Target, prophage regulatory protein from Alphaproteobacteria (possibly one domain of it), numbered sequentially: MSSYLAFPDLKAKGIPFTRQHLHRLIRKGRFPPPLKLGEGTNRWIEDEIDQWLAERAMERSSRAPWGG

Starting binder, a nanobody, also numbered sequentially: QVQLVESGGGLVQAGGSLRLSCAASGSISNIFVKGWYRQAPGKERELVAAIGFLGRTEYADSVKGRFTISRDNAKNTVYLQMNSLKPEDTAVYYCNFQTFDKRGGLMIFYDYWGKGTPVTVSS

Modelled complex:
């Protein structure tokens, strides 16, 4: 069962982006898009954030497919 | 025990095409990269193509423009469309799913590998 994260929860998971930077990454398809819950409320699915984090961590490892 | 099962390999003439498929026999959680590797006799296994969680793709230089990786996340399936095949593409092709498990606040990374599907490209 996935939980939902608000923007401050991203910082707690080690994702230090400003809102502006985060919006740019989402627009470019480089960060999981949020669920829009209405009235400007954004939430992220924690499992998707964890999968994104795993990919970033593996990019620094010799097992990463992205050149290193 | 979940297994990855490749299909679509075989013998094909140079210039021909093949489509490889790979599916898991059961449920696998937390897949963040799916990929295809190949190993020719006497050579090290090499990356052919990979597709990340958000759809970013990466290809070996030797296959760019000829091979296309794609996926079906609803079925935990990954595909490799191989066009304009050359004899140097002859190898055993392996499917790979990179996953993690969360234990006590840690991510533990591990891979699933298929047993491989042989591809032979004749001149």
């Amino acid at each position: 069962m996935s939980s939902y994260l608000a923007f401050p929860d991203l910082k707690a998971k080690g994702i230090p982006f400003t809102r502006q930077h985060l919006h740019r990454l989402i627009r470019k398809g480089r960060f999981p898009p949020p669920l829009k819950l209405g009235e400007g409320t954004n939430r992220w699915i924690e499992d998707e954030i964890d999968q994104w984090l795993a990919e970033r961590a593996m990019e620094r490892s010799s097992r990463a497919p992205w050149g290193g | 025990q979940v297994q990855l099962v490749e299909s679509g390999g075989g013998l094909v003439q140079a210039g021909g095409s093949l489509r490889l498929s790979c599916a898991a026999s059961g449920s696998i959680s937390n897949i963040f990269v799916k990929g295809w590797y190949r190993q020719a006799p006497g050579k090290e296994r090499e990356l052919v193509a990979a597709i990340g969680f958000l759809g970013r793709t990466e290809y070996a230089d030797s296959v760019k423009g000829r091979f296309t990786i794609s996926r079906d996340n609803a079925k935990n399936t990954v595909y490799l469309q191989m066009n304009s095949l050359k004899p140097e593409d002859t190898a055993v092709y392996y499917c790979n799913f990179q996953t993690f498990d969360k234990r006590g606040g840690l991510m533990i990374f591990y891979d699933y590998w298929g047993k491989g599907t042989p591809v032979t490209v004749s001149s």

All structures and outcomes below were computed rather than measured, and the predicted effects on binding may be mistaken.

## Step 1: Tyr110Phe

The first replacement, Tyr110Phe, fell in CDR3. Tyr110 had no steady contact with the target, although its neighbors Phe109 and Asp111 both did. Predicted affinity held level, and the starting design remained the running best. Phe110 made no steady contact either. The change removed only a hydroxyl group from a side chain that was not engaging the target, which probably explains the flat result.

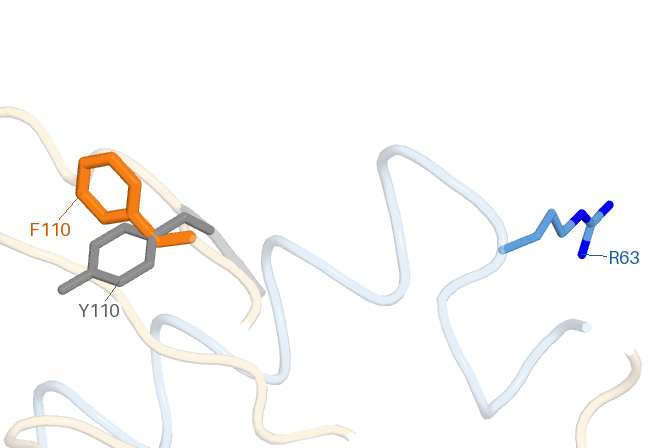
Tyr110Phe in close-up, with the old side chain in gray, the new one in orange and the target's Arg63 in blue. In every panel, a dashed line is a polar contact in that particular model; the discussion ignores those that don't recur across predictions.

## Step 2: Gly52Ala and Phe109Gly

Two replacements were made together on the starting design. Gly52, in CDR2, lightly met the target's Glu55 and Trp66. Phe109, in CDR3, lay against the target's Ala54 and Met58. With Gly52Ala and Phe109Gly in place, the variant ranked lower, and neither was carried forward. The model gave no dependable placement for it, so there were no new contacts to read. The result cannot be assigned to either replacement alone.

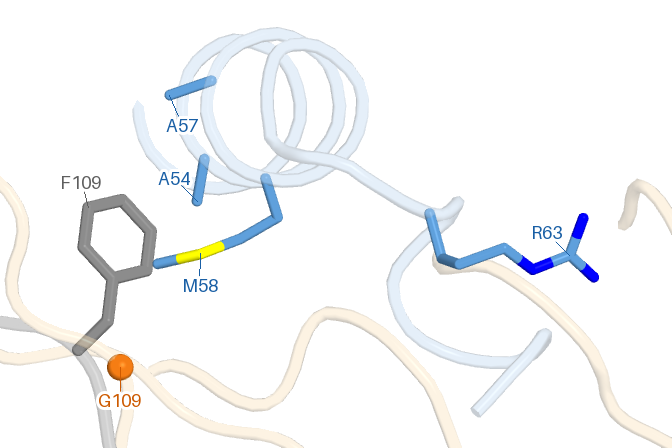
Phe109Gly beside the target's Ala54, Ala57, Met58 and Arg63.

## Step 3: Glu58Lys and Gln98Lys

Glu58, in CDR2, rested against the target's Trp66, while Gln98, in CDR3, made only light contact with Met58, Arg63 and Pro65. Glu58Lys and Gln98Lys were introduced as a pair. The modelled interface improved, and both lysines entered the running best.

Lys58 still lay against Trp66, and Lys98 lightly met Met58 and Trp66. Elsewhere, the binder's Leu47 and Ala50 lost contact with Pro65, and its Arg56 lost contact with Trp66. The contacts alone do not account for the gain. A plausible reason is charge: this face of the target is rich in acidic residues, and the pair removed one negative charge and added two positive ones.

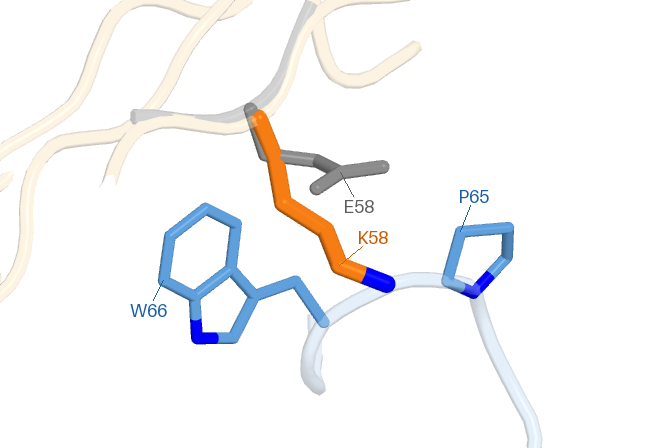
Glu58Lys near the target's Pro65 and Trp66.

## Step 4: Phe32Asn and Phe53Arg

Phe32, in CDR1, was in contact with the target's Gln51, Ala54, Glu55 and Met58. Phe53, in CDR2, lay against Glu48 and Gln51, and its backbone hydrogen-bonded to Glu55. The replacements were Phe32Asn and Phe53Arg. Predicted affinity fell sharply, and both phenylalanines stayed in the running best.

No reliable pose emerged, so the fate of the individual contacts is unknown. Asparagine is smaller and more polar than phenylalanine, and a poorer partner for Ala54 and Met58. That may have contributed, but the pair leaves the shares of the two replacements unresolved.

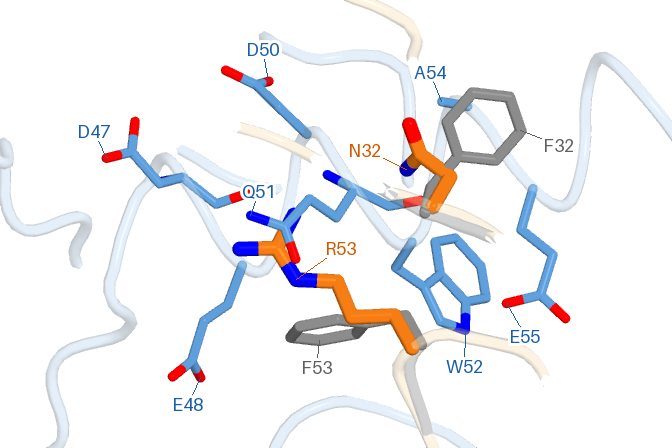
Phe53Arg and Phe32Asn laid onto the earlier design's pose, among target residues including Glu48, Gln51, Ala54 and Glu55.

## Step 5: Ile31Leu and Phe100Leu

In CDR1, Ile31 had a slight contact with the target's Gln51. In CDR3, Phe100 covered Asp50, Gln51 and Ala54. Ile31Leu and Phe100Leu were tried together, and the variant ranked lower than the running best, which kept its original residues.

Leu31 still grazed Gln51, while Leu100 held Asp50 and Ala54 but lost Gln51. The binder's Asn30 gained a hydrogen bond to Gln51, Val33 reached Met58, and Lys102 exchanged a salt bridge with Glu46 for one with Asp47. Met107 let go of Ala54. Leucine's smaller, non-aromatic side chain at position 100 may have covered the helix less well, though Ile31Leu could also have played a part.

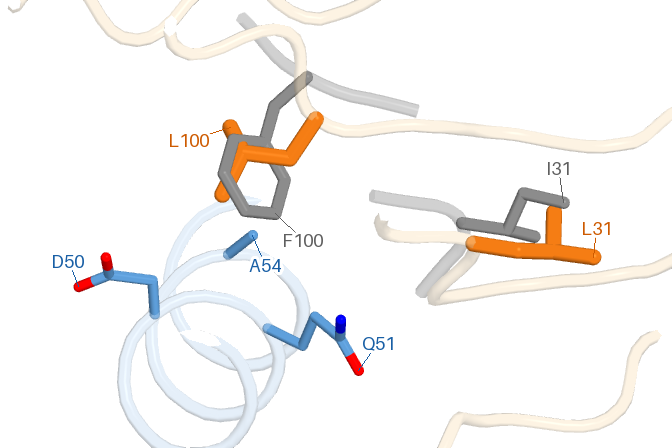
Phe100Leu and Ile31Leu with the target's Asp50, Gln51 and Ala54.

## Step 6: Phe53Asn and Leu54Tyr

These neighbors sit in CDR2. Phe53 contacted the target's Glu48 and Gln51, with a backbone hydrogen bond to Glu55, and Leu54 lay against the loop residues Arg30, Phe31 and Pro32. With Phe53Asn and Leu54Tyr, the modelled interface improved, and both replacements joined the running best.

Asn53 hydrogen-bonded to Gln51 and kept the backbone bond to Glu55. Tyr54 held all three loop residues, added Trp52, and gained its own backbone hydrogen bond to Glu55. The larger aromatic side chain probably suited this loop-and-helix surface, but the contribution of Asn53 was not separated from it.

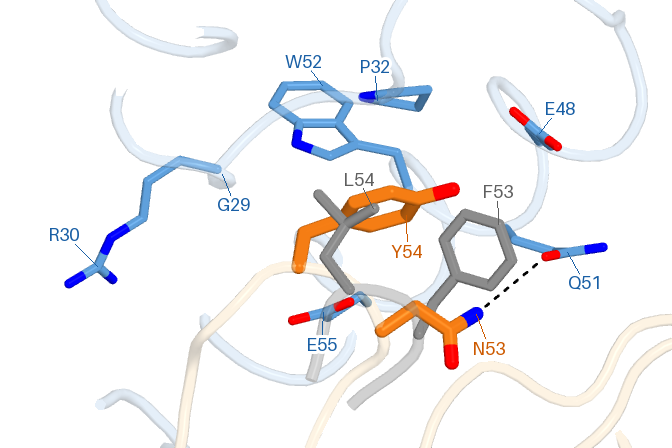
Leu54Tyr and Phe53Asn with target residues including Arg30, Pro32, Gln51, Trp52 and Glu55.

## Step 7: Tyr54Ser

Tyr54 was now in contact with the target's Arg30, Phe31, Pro32 and Trp52, and its backbone was bonded to Glu55. Tyr54Ser was made alone. Predicted affinity dropped by a large margin, and Tyr54 was retained. The model no longer placed the binder with any confidence. Serine is small and has no aromatic ring, so it probably could not replace the broad contact that tyrosine had made.

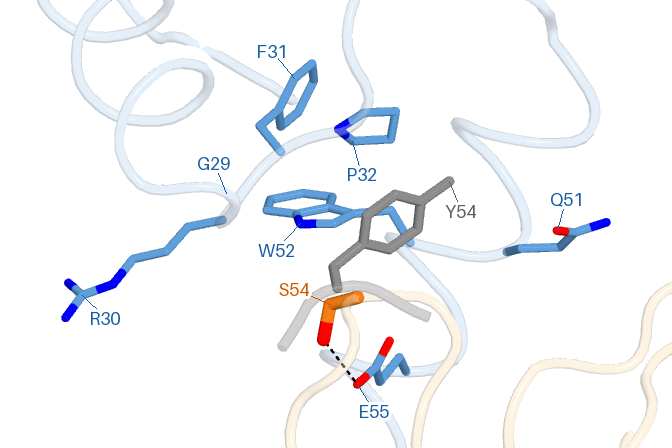
Tyr54Ser facing the target's Arg30, Phe31, Pro32, Trp52 and Glu55.

## Step 8: Phe109His

In the running best, the CDR3 residue Phe109 lay against the target's Ala54 alone. Phe109His left the ranking essentially unchanged and was not carried forward.

His109 made only a glancing contact with Ala54. Around it, the binder's Leu47 reached Trp66, its Arg56 met the target's Arg56, and Lys102 gained a salt bridge with Asp47. Phe32 lost Glu55 and Phe100 lost Ala54. Position 109 appeared to contribute modestly, so weakening its contact may have cost little.

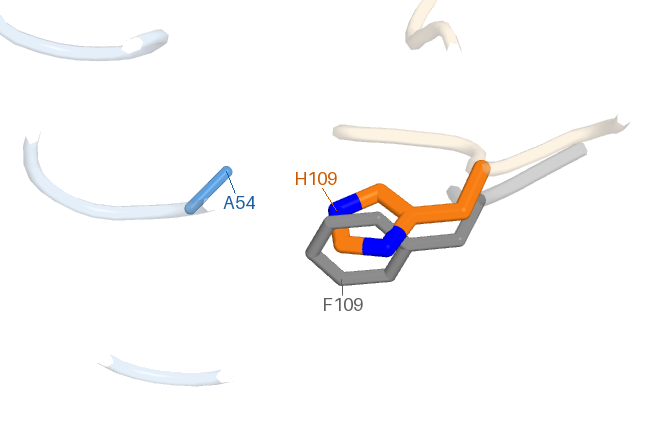
Phe109His beside the target's Ala54.

## Step 9: Phe32Ile and Tyr54Phe

Phe32 touched the target's Gln51, Ala54, Glu55 and Met58. Tyr54 spanned Arg30, Phe31, Pro32 and Trp52, with its backbone bonded to Glu55. Phe32Ile and Tyr54Phe together ranked lower, so the running best kept Phe32 and Tyr54.

Ile32 reached the same four residues, and Phe54 the same four of its own, but the backbone bond at position 54 moved from Glu55 to Arg30. Val33, Leu47 and Ala50 gained contact with Pro65. Asn30 and Asn53 both lost their hydrogen bonds to Gln51, and Lys102 lost its salt bridge with Glu46. Those polar losses may underlie the decline, which neither replacement can be shown to have caused alone.

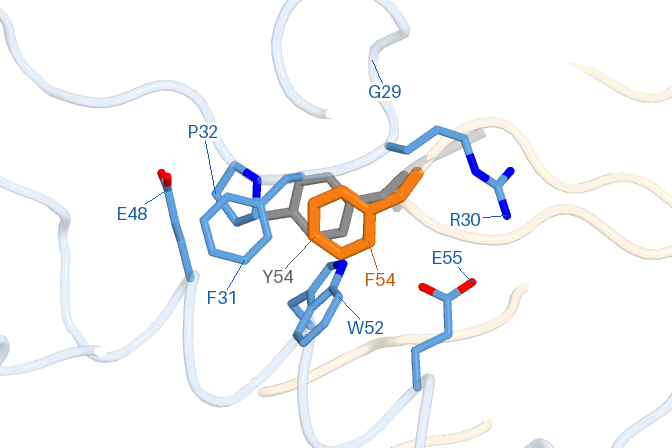
Tyr54Phe with target residues including Arg30, Phe31, Pro32, Trp52 and Glu55.

## Step 10: Tyr54Lys

Tyr54, with its contacts to Arg30, Phe31, Pro32 and Trp52 and its backbone bond to Glu55, was replaced alone by lysine. Tyr54Lys ranked far lower, and tyrosine stayed. No trustworthy pose was obtained. Lysine is long but not aromatic, and its positive charge would probably be unwelcome near the target's Arg30.

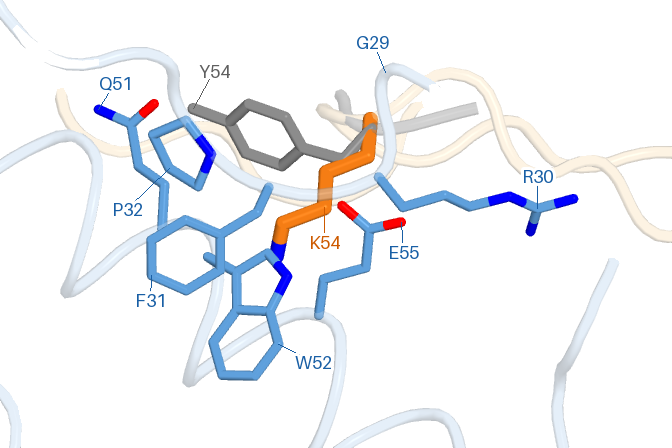
Tyr54Lys laid onto the earlier design's pose, near the target's Arg30, Phe31, Pro32, Trp52 and Glu55.

## Step 11: Phe32Leu and Tyr54His

The same two positions changed again, now as Phe32Leu and Tyr54His. Phe32 had been in contact with Gln51, Ala54, Glu55 and Met58, and Tyr54 with the loop, Trp52 and Glu55. The modelled interface deteriorated, and neither replacement was kept.

Leu32 met the same four residues, but His54 only brushed Glu55, and the whole binder shifted. Val33 and Ala50 gained Pro65, Ala50 lost Trp66, and the hydrogen bonds from Asn30 and Asn53 to Gln51 disappeared. Histidine's smaller, more polar ring may have been a poor stand-in for tyrosine, although Phe32Leu could have contributed.

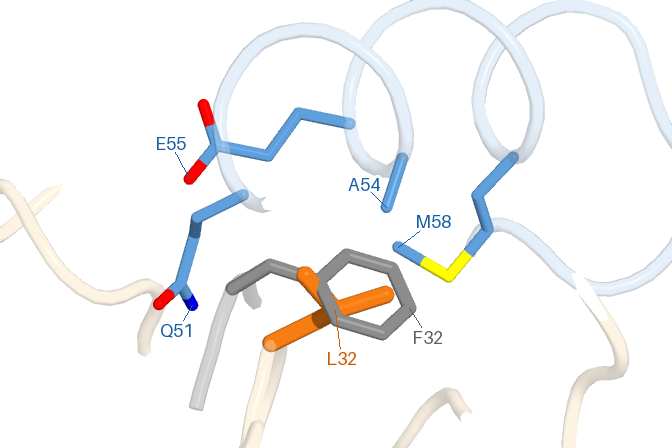
Phe32Leu with the target's Gln51, Ala54, Glu55 and Met58.

## Step 12: Asn30Tyr and Arg56His

Asn30, in CDR1, hydrogen-bonded to the target's Gln51. The binder's Arg56, in CDR2, lay against Glu59 and Trp66 and formed a salt bridge with Glu59, but it also sat close to two like charges, the target's Arg30 and Arg56. Asn30Tyr and Arg56His were combined. Predicted affinity fell, and the running best was unchanged.

Tyr30 contacted and hydrogen-bonded to Asp47. His56 hydrogen-bonded to the target's Arg30, Glu55 and Arg56, but contact with Trp66 and the salt bridge were gone. Asn53 also lost its bond to Gln51. With so many contacts both won and lost, they do not clearly explain the decline.

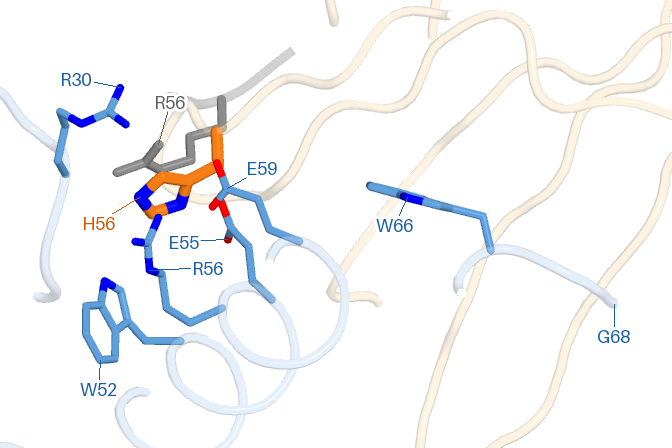
Arg56His among target residues including Arg30, Glu55, Arg56, Glu59 and Trp66.

## Step 13: Lys58Arg

Lys58, in CDR2, lay against the target's Trp66. Lys58Arg, made alone, brought no meaningful change in rank, and lysine remained. Arg58 met the same tryptophan. Both side chains are long and positively charged, so the near-equivalence is unsurprising.

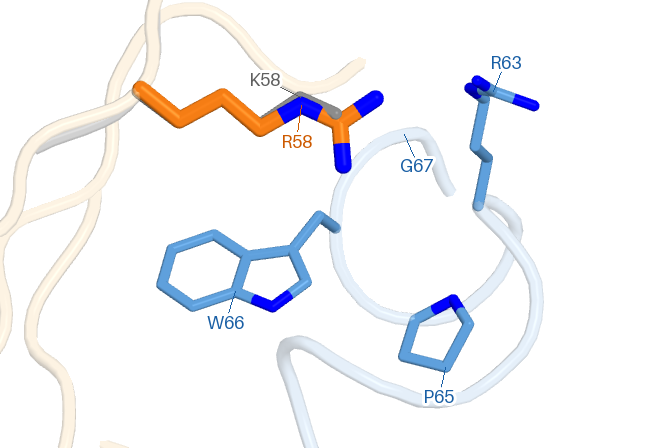
Lys58Arg with the target's Arg63, Pro65, Trp66 and Gly67.

## Step 14: Val33Leu and Asn53Leu

Val33, in CDR1, contacted the target's Trp66. Asn53 hydrogen-bonded to Gln51 and, through its backbone, to Glu55. Val33Leu and Asn53Leu were introduced together, and the variant ranked far lower. Both original residues were retained.

Leu33 added Pro65 to its contact with Trp66. Leu53 lay against Gln51 and kept the backbone bond, but could not replace the side-chain hydrogen bond. Tyr54 also lost its backbone bond to Glu55. The loss of polar contacts may have mattered, but it seems small beside the size of the drop.

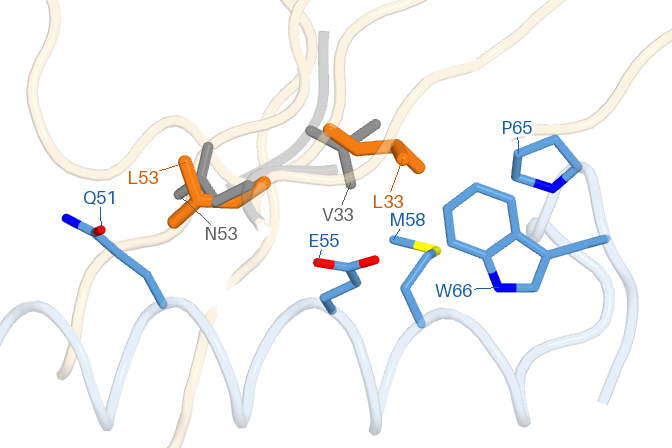
Val33Leu and Asn53Leu near the target's Gln51, Glu55, Met58, Pro65 and Trp66.

## Step 15: Arg56Phe

The binder's Arg56 still had its salt bridge with Glu59 and its contact with Trp66, alongside the like charges of the target's Arg30 and Arg56. Arg56Phe was made alone. Predicted affinity rose by a large margin, and Phe56 entered the running best.

Phe56 lay against Glu55, Met58, Glu59 and Ser62, with a backbone hydrogen bond to Glu55. Asn30 gained contact with Asp47, Val33 exchanged Trp66 for Met58, and Tyr54 gained a backbone bond to the target's Arg56. The salt bridge was gone, but so was the crowding of positive charges, and the hydrophobic ring could now meet Met58. Together these probably outweighed the loss.

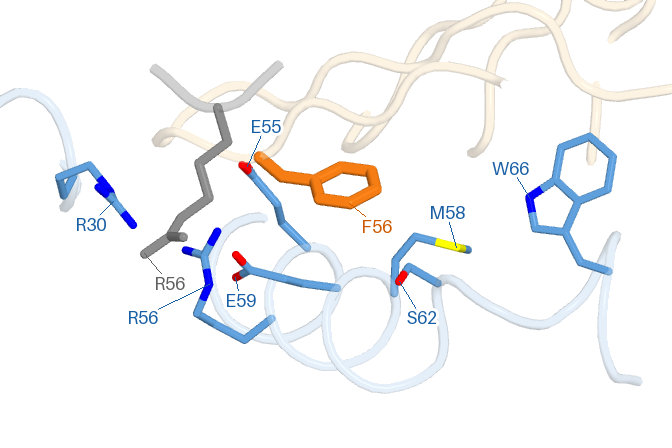
Arg56Phe with target residues including Arg30, Glu55, Arg56, Met58, Glu59 and Ser62.

## Step 16: Ile31His and Asn53Tyr

Ile31 made slight contact with the target's Gln51, and Asn53 now held only its backbone bond to Glu55. With Ile31His and Asn53Tyr, the modelled interface deteriorated severely, and neither was carried forward.

His31 gained a backbone hydrogen bond to Gln51, and Tyr53 kept the one to Glu55. Phe32 regained Glu55, Val33 regained Trp66, and Tyr37 hydrogen-bonded to the backbone of Trp66. Against this, Asn30 lost both Asp47 and Gln51, and Tyr54 lost its backbone bond to Arg56. The bulk of Tyr53 may have disturbed its surroundings, but the pair cannot settle that.

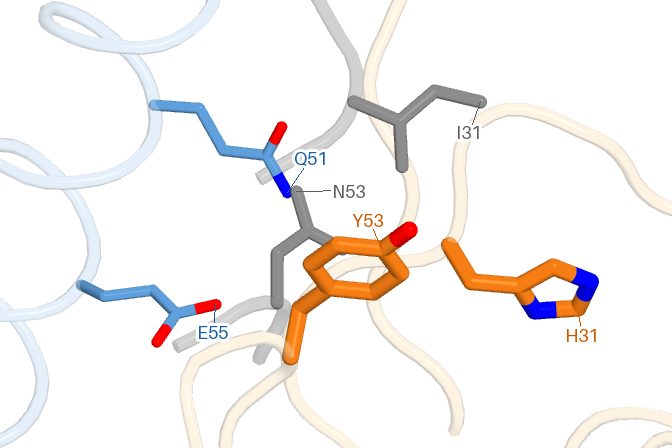
Asn53Tyr and Ile31His beside the target's Gln51 and Glu55.

## Step 17: Gly55Asp and Phe109Tyr

Gly55, in CDR2, hydrogen-bonded through its backbone to the target's Glu55, and Phe109 lightly met Ala54. Gly55Asp and Phe109Tyr together ranked lower, leaving the running best as it was.

Asp55 kept the backbone bond, contacted Arg30 and formed a salt bridge with the target's Arg56, but it also lay close to Glu55 and Glu59. Tyr109 touched Ala54 as lightly as before. Met107 gained Asp50, while Phe32 lost Met58. Repulsion between Asp55 and the two glutamates may have outweighed its salt bridge.

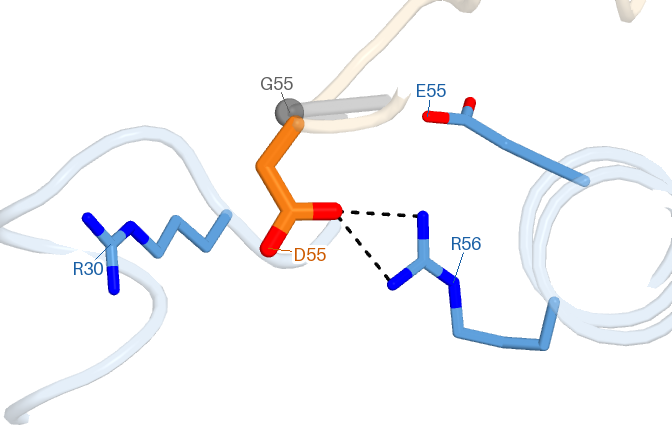
Gly55Asp with the target's Arg30, Glu55 and Arg56.

## The final design

The best design overall was the one reached with Arg56Phe. It carried five replacements relative to the start, Phe53Asn, Leu54Tyr, Arg56Phe, Glu58Lys and Gln98Lys, and ranked far higher than the starting nanobody, with a confidently modelled interface.

Final binder: QVQLVESGGGLVQAGGSLRLSCAASGSISNIFVKGWYRQAPGKERELVAAIGNYGFTKYADSVKGRFTISRDNAKNTVYLQMNSLKPEDTAVYYCNFKTFDKRGGLMIFYDYWGKGTPVTVSS

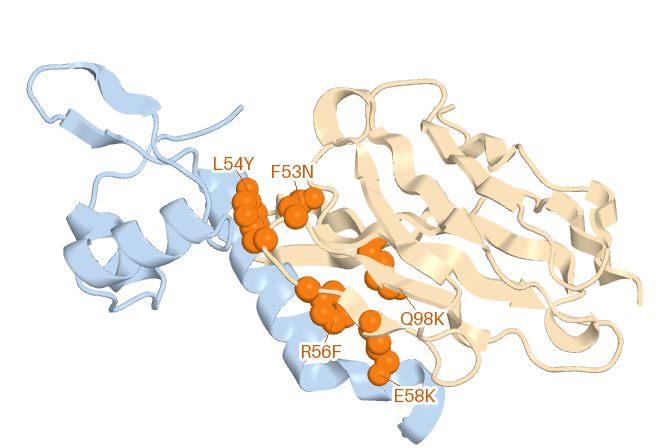
The whole final complex, with the target in pale blue, the binder in pale orange and the side chains that differ from the start as orange spheres.

## What this target wants from a binder

The predictions favor a large aromatic residue at binder position 54, where tyrosine spans the target's Arg30, Phe31, Pro32 and Trp52. Serine and lysine each failed there alone. Phenylalanine and histidine also ranked lower, but only alongside changes at position 32.

Position 56 favors phenylalanine over arginine, the clearest single gain: it meets Met58 and Ser62 without bringing another positive charge near the target's arginines. Phe32 and Phe100 cover the helix around Gln51 and Ala54, and their substitutes all ranked lower, though always in pairs. Asparagine looks best at position 53, where arginine, leucine and tyrosine accompanied large losses, again in pairs.

Positive charge suits the acidic side of the site. Lys102 pairs with Asp47 and Asp50, and position 58 accepts lysine or arginine equally. Lys98 arrived with Lys58, so its own value is unproven.

The predictions advise against small or positively charged residues at position 54, and counsel caution with negative charge near Glu55 and Glu59. Position 110 tolerated phenylalanine and position 109 histidine, so neither seems a strong lever.